Q: Which surface of human retinoschisin does this helical, 75-residue minibinder cover?

The target is: STEDEGEDPWYQKACKCDCQGGPNALWSAGATSLDCIPECPYHKPLGFESGEVTPDQITCSNPEQYVGWYSSWTANKARLNSQGFGCAWLSKFQDSSQWLQIDLKEIKVISGILTQGRCDIDEWMTKYSVQYRTDERLNWIYYKDQTGNNRVFYGNSDRTSTVQNLLRPPIISRFIRLIPLGWHVRIAIRMELLECVSKCA

The starting binder is: GGDIREVKRILERYKDLLTEEEREFLEGVLDLIMFYEEIKDSGKQSEEYKRKLRALIRRYMRRARRIVERIRREQ

The predicted pose of the binder on its target:
């Protein structure tokens, strides 16, 4: 077939968005045989802020501790840009055994993580690692850096700024955990996940 | 101290008149006060943080008292 008719020079330097295969096909095949750089064509918010991620999808360590006074700071509160009282997930304990978990309900391609601190007092998570697994029966897999070590993501340094961490390569999974490694005063998170999707769909 | 007792009294005395949102707020204020009591004599947090936390507690206590004023007006 001839694909040169009416060709734009810029057109040949970028990968075409093929709605048939979508971005997942490019990620699965890699970019080793292409003349272009594969990129996630669209980073779509998963729905922490919008509410599309429902309360049952967000869980945390030590859930039995979220009674009485702590009932305003549950995992479900970990929503980007939330304001007012009870605006964030607040970990009950401040150590590296804590986690915030997201059940995506199905396997998705997650391309980014956004975090904020607590909205009303200077408390936030400063560093974290990420675990994922495709099925509850499987062991957790840590997201790795290029040297094979667990990737340490830098989080927040104030309560209001949004810190973005793009995932290259993205995580293809159903379950994701954020594992706090550092914090200012207490572990406090408001967050969003970014899903890699095709704009054609 | 006294703020803890005040908030507990509000929760007890007005339990049937508080909205769910107001009750959750008051319970959360207790958490904030209890955290302050836990850390106030600690050297682990800065004096600036402690000052900000006390200021936040004072603001929330004023809101708590406005909730009581609303309830008393409506009775």
């Amino acid at each position: 077939s001839t694909e040169d008719e009416g060709e734009d020079p810029w057109y040949q330097k970028a990968c075409k968005c093929d709605c048939q295969g979508g971005p997942n096909a490019l990620w699965s095949a890699g970019a080793t045989s292409l003349d272009c750089i594969p990129e996630c064509p669209y980073h779509k918010p998963l729905g922490f802020e919008s509410g599309e991620v429902t309360p049952d999808q967000i869980t945390c360590s030590n859930p039995e501790q979220y009674v009485g006074w702590y009932s305003s700071w549950t995992a479900n509160k970990a929503r980007l840009n939330s304001q007012g009282f009870g605006c964030a997930w607040l970990s009950k304990f401040q150590d590296s055994s804590q986690w915030l978990q997201i059940d995506l309900k199905e396997i998705k391609v997650i391309s980014g993580i956004l975090t904020q601190g607590r909205c009303d007092i200077d408390e936030w998570m400063t560093k974290y690692s990420v675990q994922y697994r495709t099925d509850e029966r499987l062991n957790w897999i840590y997201y790795k850096d290029q040297t094979g070590n667990n990737r340490v993501f830098y989080g927040n340094s104030d309560r209001t700024s949004t810190v973005q961490n793009l995932l290259r390569p993205p995580i293809i999974s159903r379950f994701i955990r954020l594992i706090p490694l550092g914090w200012h005063v207490r572990i406090a998170i408001r967050m969003e996940l970014l899903e890699c999707v095709s704009k054609c769909a | 101290g006294g703020d803890i007792r005040e908030v507990k009294r509000i929760l007890e005395r007005y339990k049937d008149l508080l909205t769910e949102e107001e009750r959750e707020f008051l319970e959360g204020v207790l958490d904030l006060i209890m955290f302050y009591e836990e850390i106030k004599d600690s050297g682990k947090q800065s004096e600036e943080y402690k000052r900000k936390l006390r200021a936040l507690i004072r603001r929330y206590m004023r809101r708590a008292r406005r909730i009581v004023e609303r309830i008393r007006r409506e009775q």

A: Mostly loops, carrying the target's aromatic Trp69, Tyr70 and Phe85, its Ile121 among acidic neighbours, and its Val185 and Arg186. All structures and outcomes here are model predictions, plausible but unverified by experiment. Each mutant is built on the template, meaning the best binder so far.

Q: Is p.Leu30Ser + p.Tyr49Trp + p.Tyr60Ile better than the start, worse, or the same?

A: Far worse, by prediction. In the template, Leu30 rests against target Trp69, while Tyr49 and Tyr60 hydrogen-bond to target Glu123 and Asp120, respectively. The mutant cannot be placed reliably, perhaps because it gives up a hydrophobic contact and both tyrosine hydroxyls.

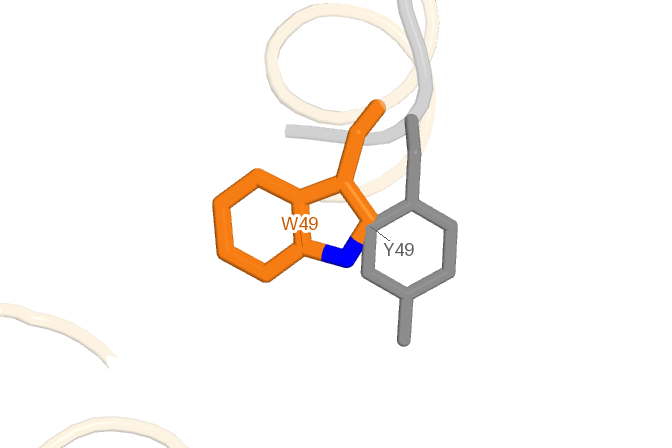
Overlaid binders show p.Tyr49Trp, old side chain gray and new orange, with no target residue (blue in other close-ups) near enough to draw. The close-ups each come from a single predicted structure, whose polar contacts are dashed; only those that persist from model to model count as bonds in the text.

Q: Does binding rise after p.Glu27Phe + p.Phe35Tyr + p.Tyr49Asp?

A: No, predicted binding falls. The binder sits differently: position 27 moves from target Trp69 to Phe85, and position 35 keeps target Arg186 but loses Val185. Binder Asp49 finds no lasting partner, plausibly because a short acid suits the tyrosine's acidic surroundings poorly.

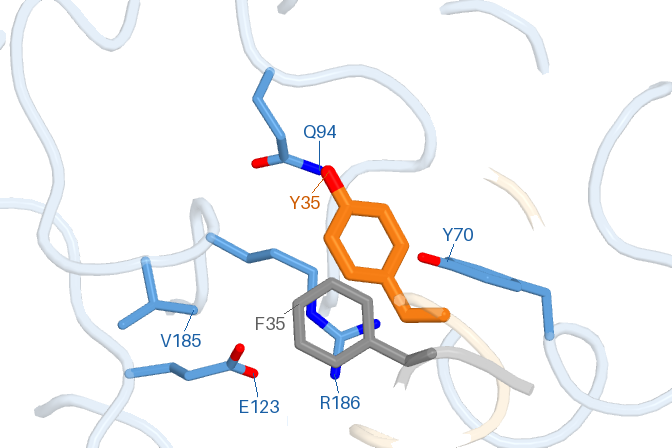
Here p.Phe35Tyr appears with target Tyr70, Glu123, Val185 and Arg186.

Q: True or false: p.Phe25Met + p.Glu27Gly + p.Lys52Phe boosts affinity.

A: False; computed affinity drops sharply, and no dependable arrangement emerges. The substitutions remove a ring lying against target Phe85, a side chain touching target Trp69 and a salt bridge to target Asp122. Glycine may also loosen the second helix.

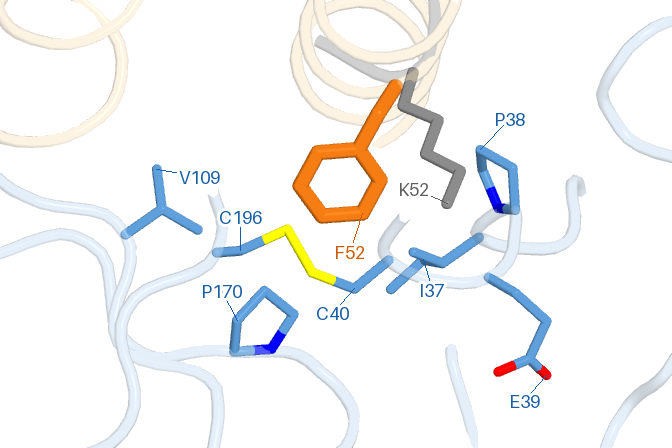
An overlay shows p.Lys52Phe with target Ile37, Pro38, Val109 and Pro170.

Q: Does p.Glu27Gln + p.Leu53Lys leave binding unaffected?

A: No, modelled binding falls steeply, and the binder's placement becomes uncertain. Glutamine resembles the glutamate that touches target Trp69, so the likelier cause is lysine, which puts a charge where binder Leu53 meets the target's hydrophobic Ile121.

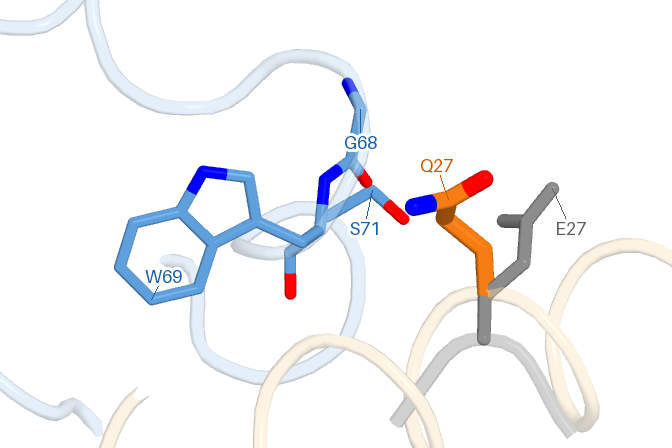
Target Gly68, Trp69 and Ser71 accompany p.Glu27Gln.

Q: How does p.Glu24Leu + p.Gly28Ile compare with the template?

A: It is predicted to be much worse, with no trustworthy docking. Template Glu24 makes a backbone hydrogen bond with target Ser72, and Gly28 just grazes target Trp69 and Phe85. A branched isoleucine may not fit there.

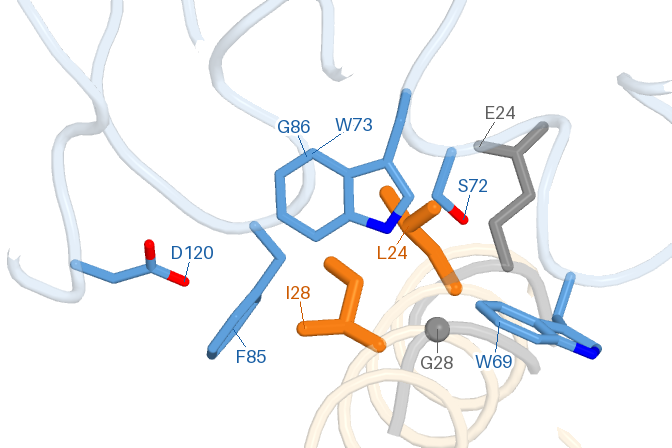
The view shows p.Glu24Leu + p.Gly28Ile with target Trp69, Ser72, Trp73 and Phe85.

Q: Does p.Glu27Met + p.Leu53Phe raise binding?

A: Yes, predicted binding rises, and this becomes the template. Binder Met27 keeps target Trp69 and adds Gly68. Binder Phe53 retains target Ile121, although binder Leu56 loses it. Both new side chains plausibly suit these nonpolar partners, but their contributions cannot be separated.

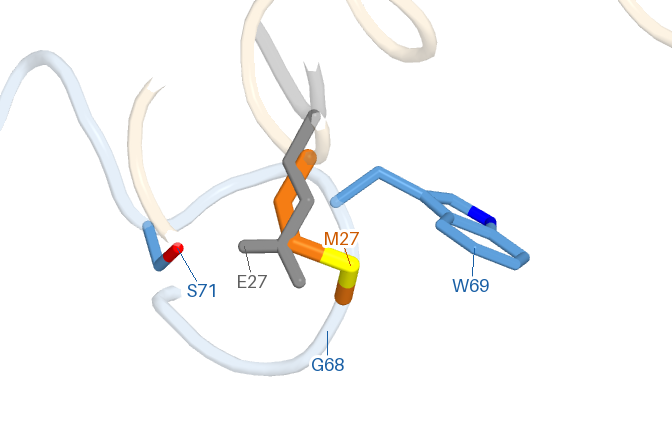
Here p.Glu27Met is drawn with target Gly68, Trp69 and Ser71.

Q: True or false: p.Glu22Asp + p.Leu32Asp + p.Glu38Met increases affinity.

A: True, computed affinity goes up, and all three carry forward. Binder Asp32 touches target Trp73 as leucine does, but adds salt bridges to target Arg118 and Arg186. Binder Tyr60 gains a hydrogen bond to that same Arg118, while Met27 loses target Gly68. Binder positions 22 and 38 have no stable contact before or after, so charge pairing is the likeliest explanation.

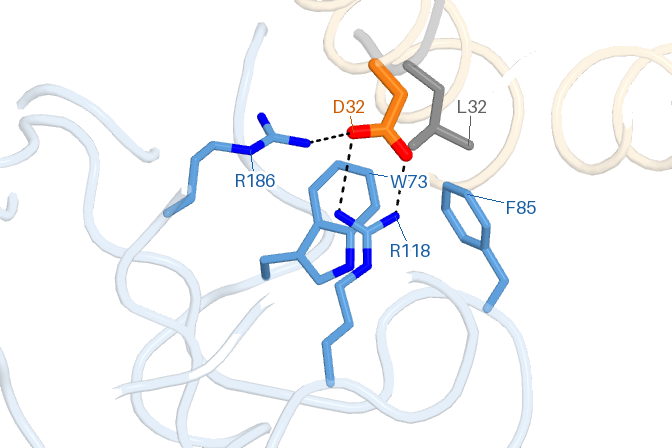
Target Trp73, Phe85, Arg118 and Arg186 appear with p.Leu32Asp.

Q: Is binding unchanged by p.Glu24Tyr + p.Asp32Ile?

A: No, it is expected to drop greatly, and the model cannot settle the binder's position. Both acids form salt bridges in the template, Glu24 with target Lys77 and Asp32 with the two target arginines. Neutral replacements cannot, which may explain the loss.

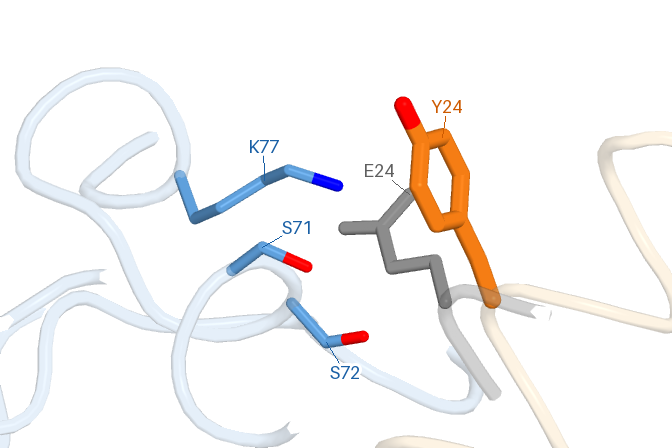
The view shows p.Glu24Tyr with target Ser71, Ser72 and Lys77.

Q: Is p.Met27Leu + p.Tyr60Leu better, worse, or the same?

A: Far worse in the prediction, with no reliable placement. Leucine keeps position 27, a neighbour of target Trp69, hydrophobic. The change at binder position 60 seems harsher, removing both the ring against target Phe85 and the hydrogen bond to target Arg118.

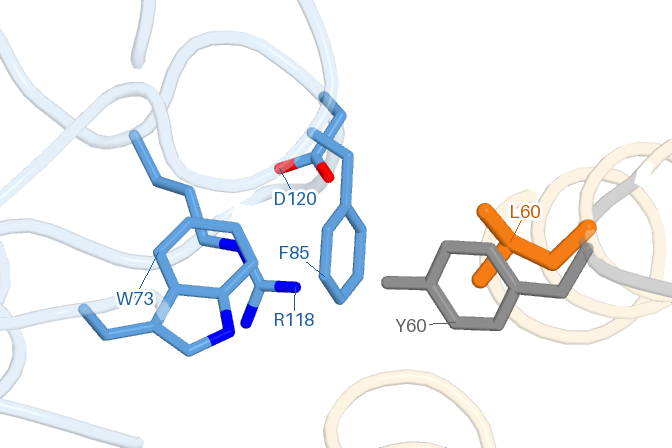
Here p.Tyr60Leu appears with target Trp73, Phe85, Arg118 and Asp120.

Q: Does binding rise with p.Glu24Tyr + p.Phe35Trp?

A: No, predicted binding stays about level, and the template stands. Binder Tyr24 trades polar bonds for packing against target Trp69 through Ser72 and Phe85, while binder Trp35 keeps target Val185 and Arg186. Gains and losses may cancel. Tolerance of Tyr24 here points to p.Asp32Ile as the earlier problem.

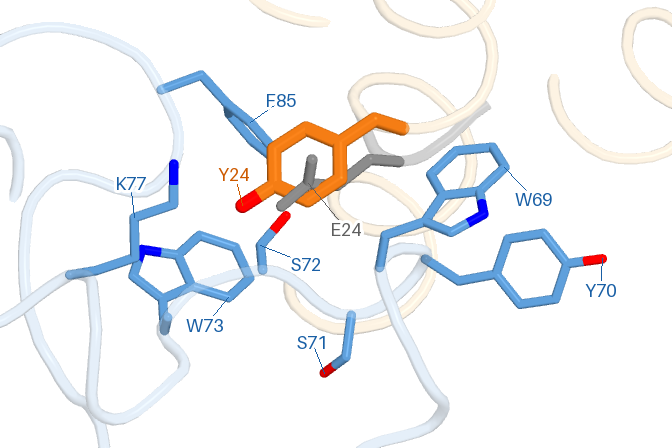
Target Trp69, Tyr70, Ser72, Lys77 and Phe85 are drawn with p.Glu24Tyr.

Q: True or false: p.Asp32Glu + p.Gln45Ile + p.Phe53Tyr improves affinity.

A: False; modelled affinity goes down. Binder Glu32 keeps both salt bridges but brings its charge near target Glu123, a possible repulsion. Binder Ile45 still touches target Val185, and Tyr53 adds a hydrogen bond to target Arg186, so the contacts explain the decline only partly.

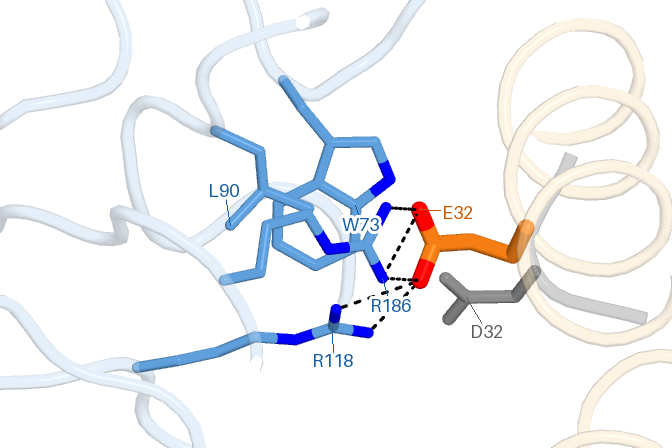
The view shows p.Asp32Glu with target Trp73, Leu90, Arg118 and Arg186.

Q: Does p.Arg5Glu + p.Gln45Ile + p.Ile71Val leave binding as it is?

A: No, predicted binding rises, making this the template. Ile45, in a binder loop, offers target Val185 a more hydrophobic partner than glutamine, while binder positions 5 and 71 make no persistent contact. The cause is unclear: Ile45 also occurs in the previous mutant, binder Leu30 loses target Trp69, and binder Glu48 approaches the like-charged target Asp122.

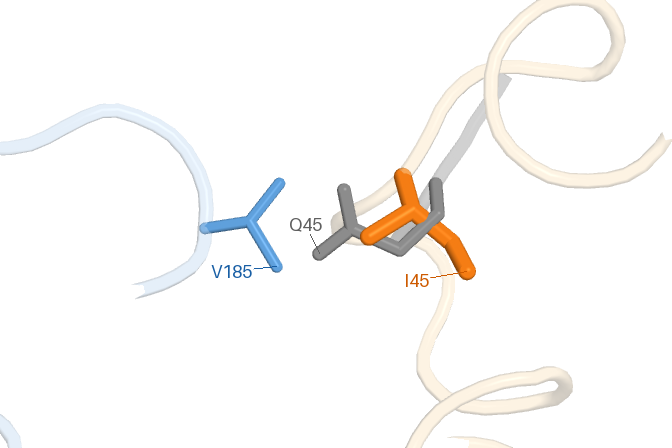
Target Val185 is shown beside p.Gln45Ile.

Q: Where does p.Phe25Tyr + p.Asp31Phe + p.Tyr60Leu stand against the template?

A: Far below it in computed binding, with no credible docking. Template Asp31 hydrogen-bonds to the backbone of target Tyr70, which a phenylalanine side chain cannot do. Both binder rings touching target Phe85 also change, so several losses may combine.

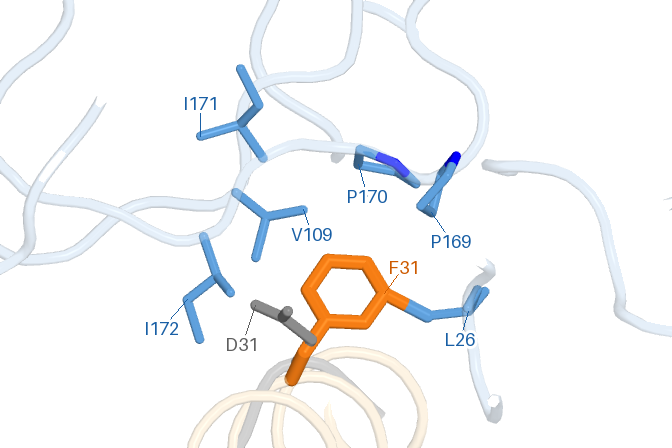
An overlay shows p.Asp31Phe with target Leu26, Val109, Pro170 and Ile172.

Q: Does p.Asp32Phe + p.Tyr49Arg strengthen binding?

A: No, predicted binding falls heavily. The binder relocates, with Phe32 against target Pro23 and Pro38, and Arg49 salt-bridged to target Asp35. Losing the links to the target's arginines and its Ile121 loop probably undermines the original site.

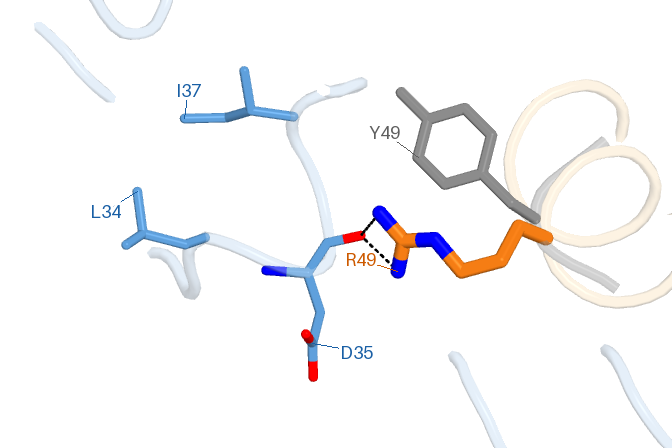
Overlaid binders show p.Tyr49Arg with target Leu34, Asp35 and Ile37.

Q: True or false: p.Asp31Arg + p.Tyr60Leu boosts affinity.

A: False; expected affinity is far lower. In a different arrangement, binder position 31 leaves target Trp69 and Tyr70 to bond with the backbone of target Ala25 and Leu26, and position 60 exchanges target Phe85 for Ala29. Either the charge reversal or the lost ring could be responsible.

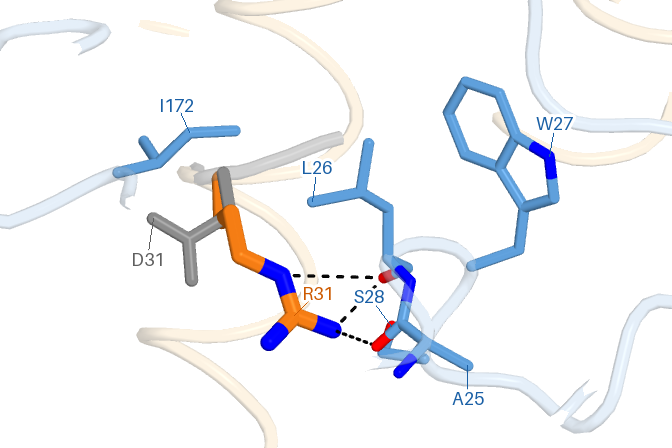
An overlay shows p.Asp31Arg with target Ala25, Leu26 and Ile172.

Q: Is binding unaffected by p.Met34Glu + p.Tyr60Asn?

A: No, a large drop is predicted. Binder Glu34 still touches target Trp69, though a carboxylate probably suits that ring less than methionine does. Binder Asn60 holds neither target Phe85 nor Arg118, presumably being too short.

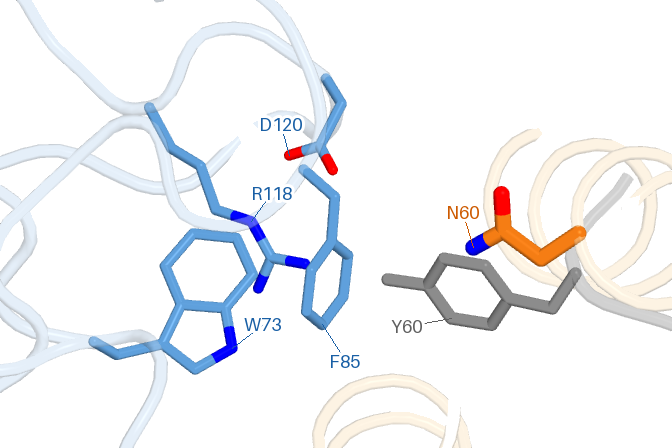
Here p.Tyr60Asn appears with target Trp73, Phe85, Arg118 and Asp120.

Q: Which design is best overall?

A: The one carrying p.Arg5Glu + p.Glu22Asp + p.Glu27Met + p.Leu32Asp + p.Glu38Met + p.Gln45Ile + p.Leu53Phe + p.Ile71Val. It is predicted to bind far better than the start, with a confidently modelled interface.

Its sequence is: GGDIEEVKRILERYKDLLTEEDREFLMGVLDDIMFYEMIKDSGKISEEYKRKFRALIRRYMRRARRIVERVRREQ

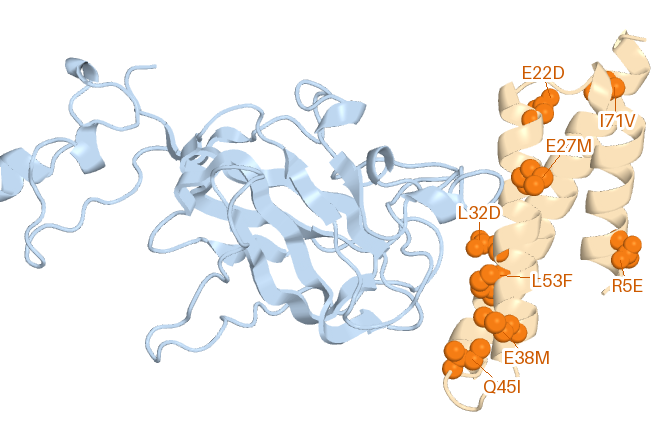
The whole complex shows the target in pale blue and the binder in pale orange, with side chains that differ from the start as orange spheres.

Q: What does this target want from a binder?

A: The predictions favor hydrophobic packing with well-placed charges. On the binder's second helix, they favor a short acid at 32 for target Arg118 and Arg186, and Asp31 for the backbone of target Tyr70. Nonpolar binder residues at 25, 34 and 35 cover target Phe85, Trp69 and Val185, respectively. On the third helix, they favor Tyr49, Lys52 and a hydrophobic residue at 53 facing target Ile121 through Glu123, with Tyr60 reaching target Phe85 and Arg118.

They disfavor replacing either tyrosine, removing the acid at binder position 31 or 32, placing charge at 34 or 53, and probably adding bulk at 28. Every mutant combines substitutions, so each preference remains an inference.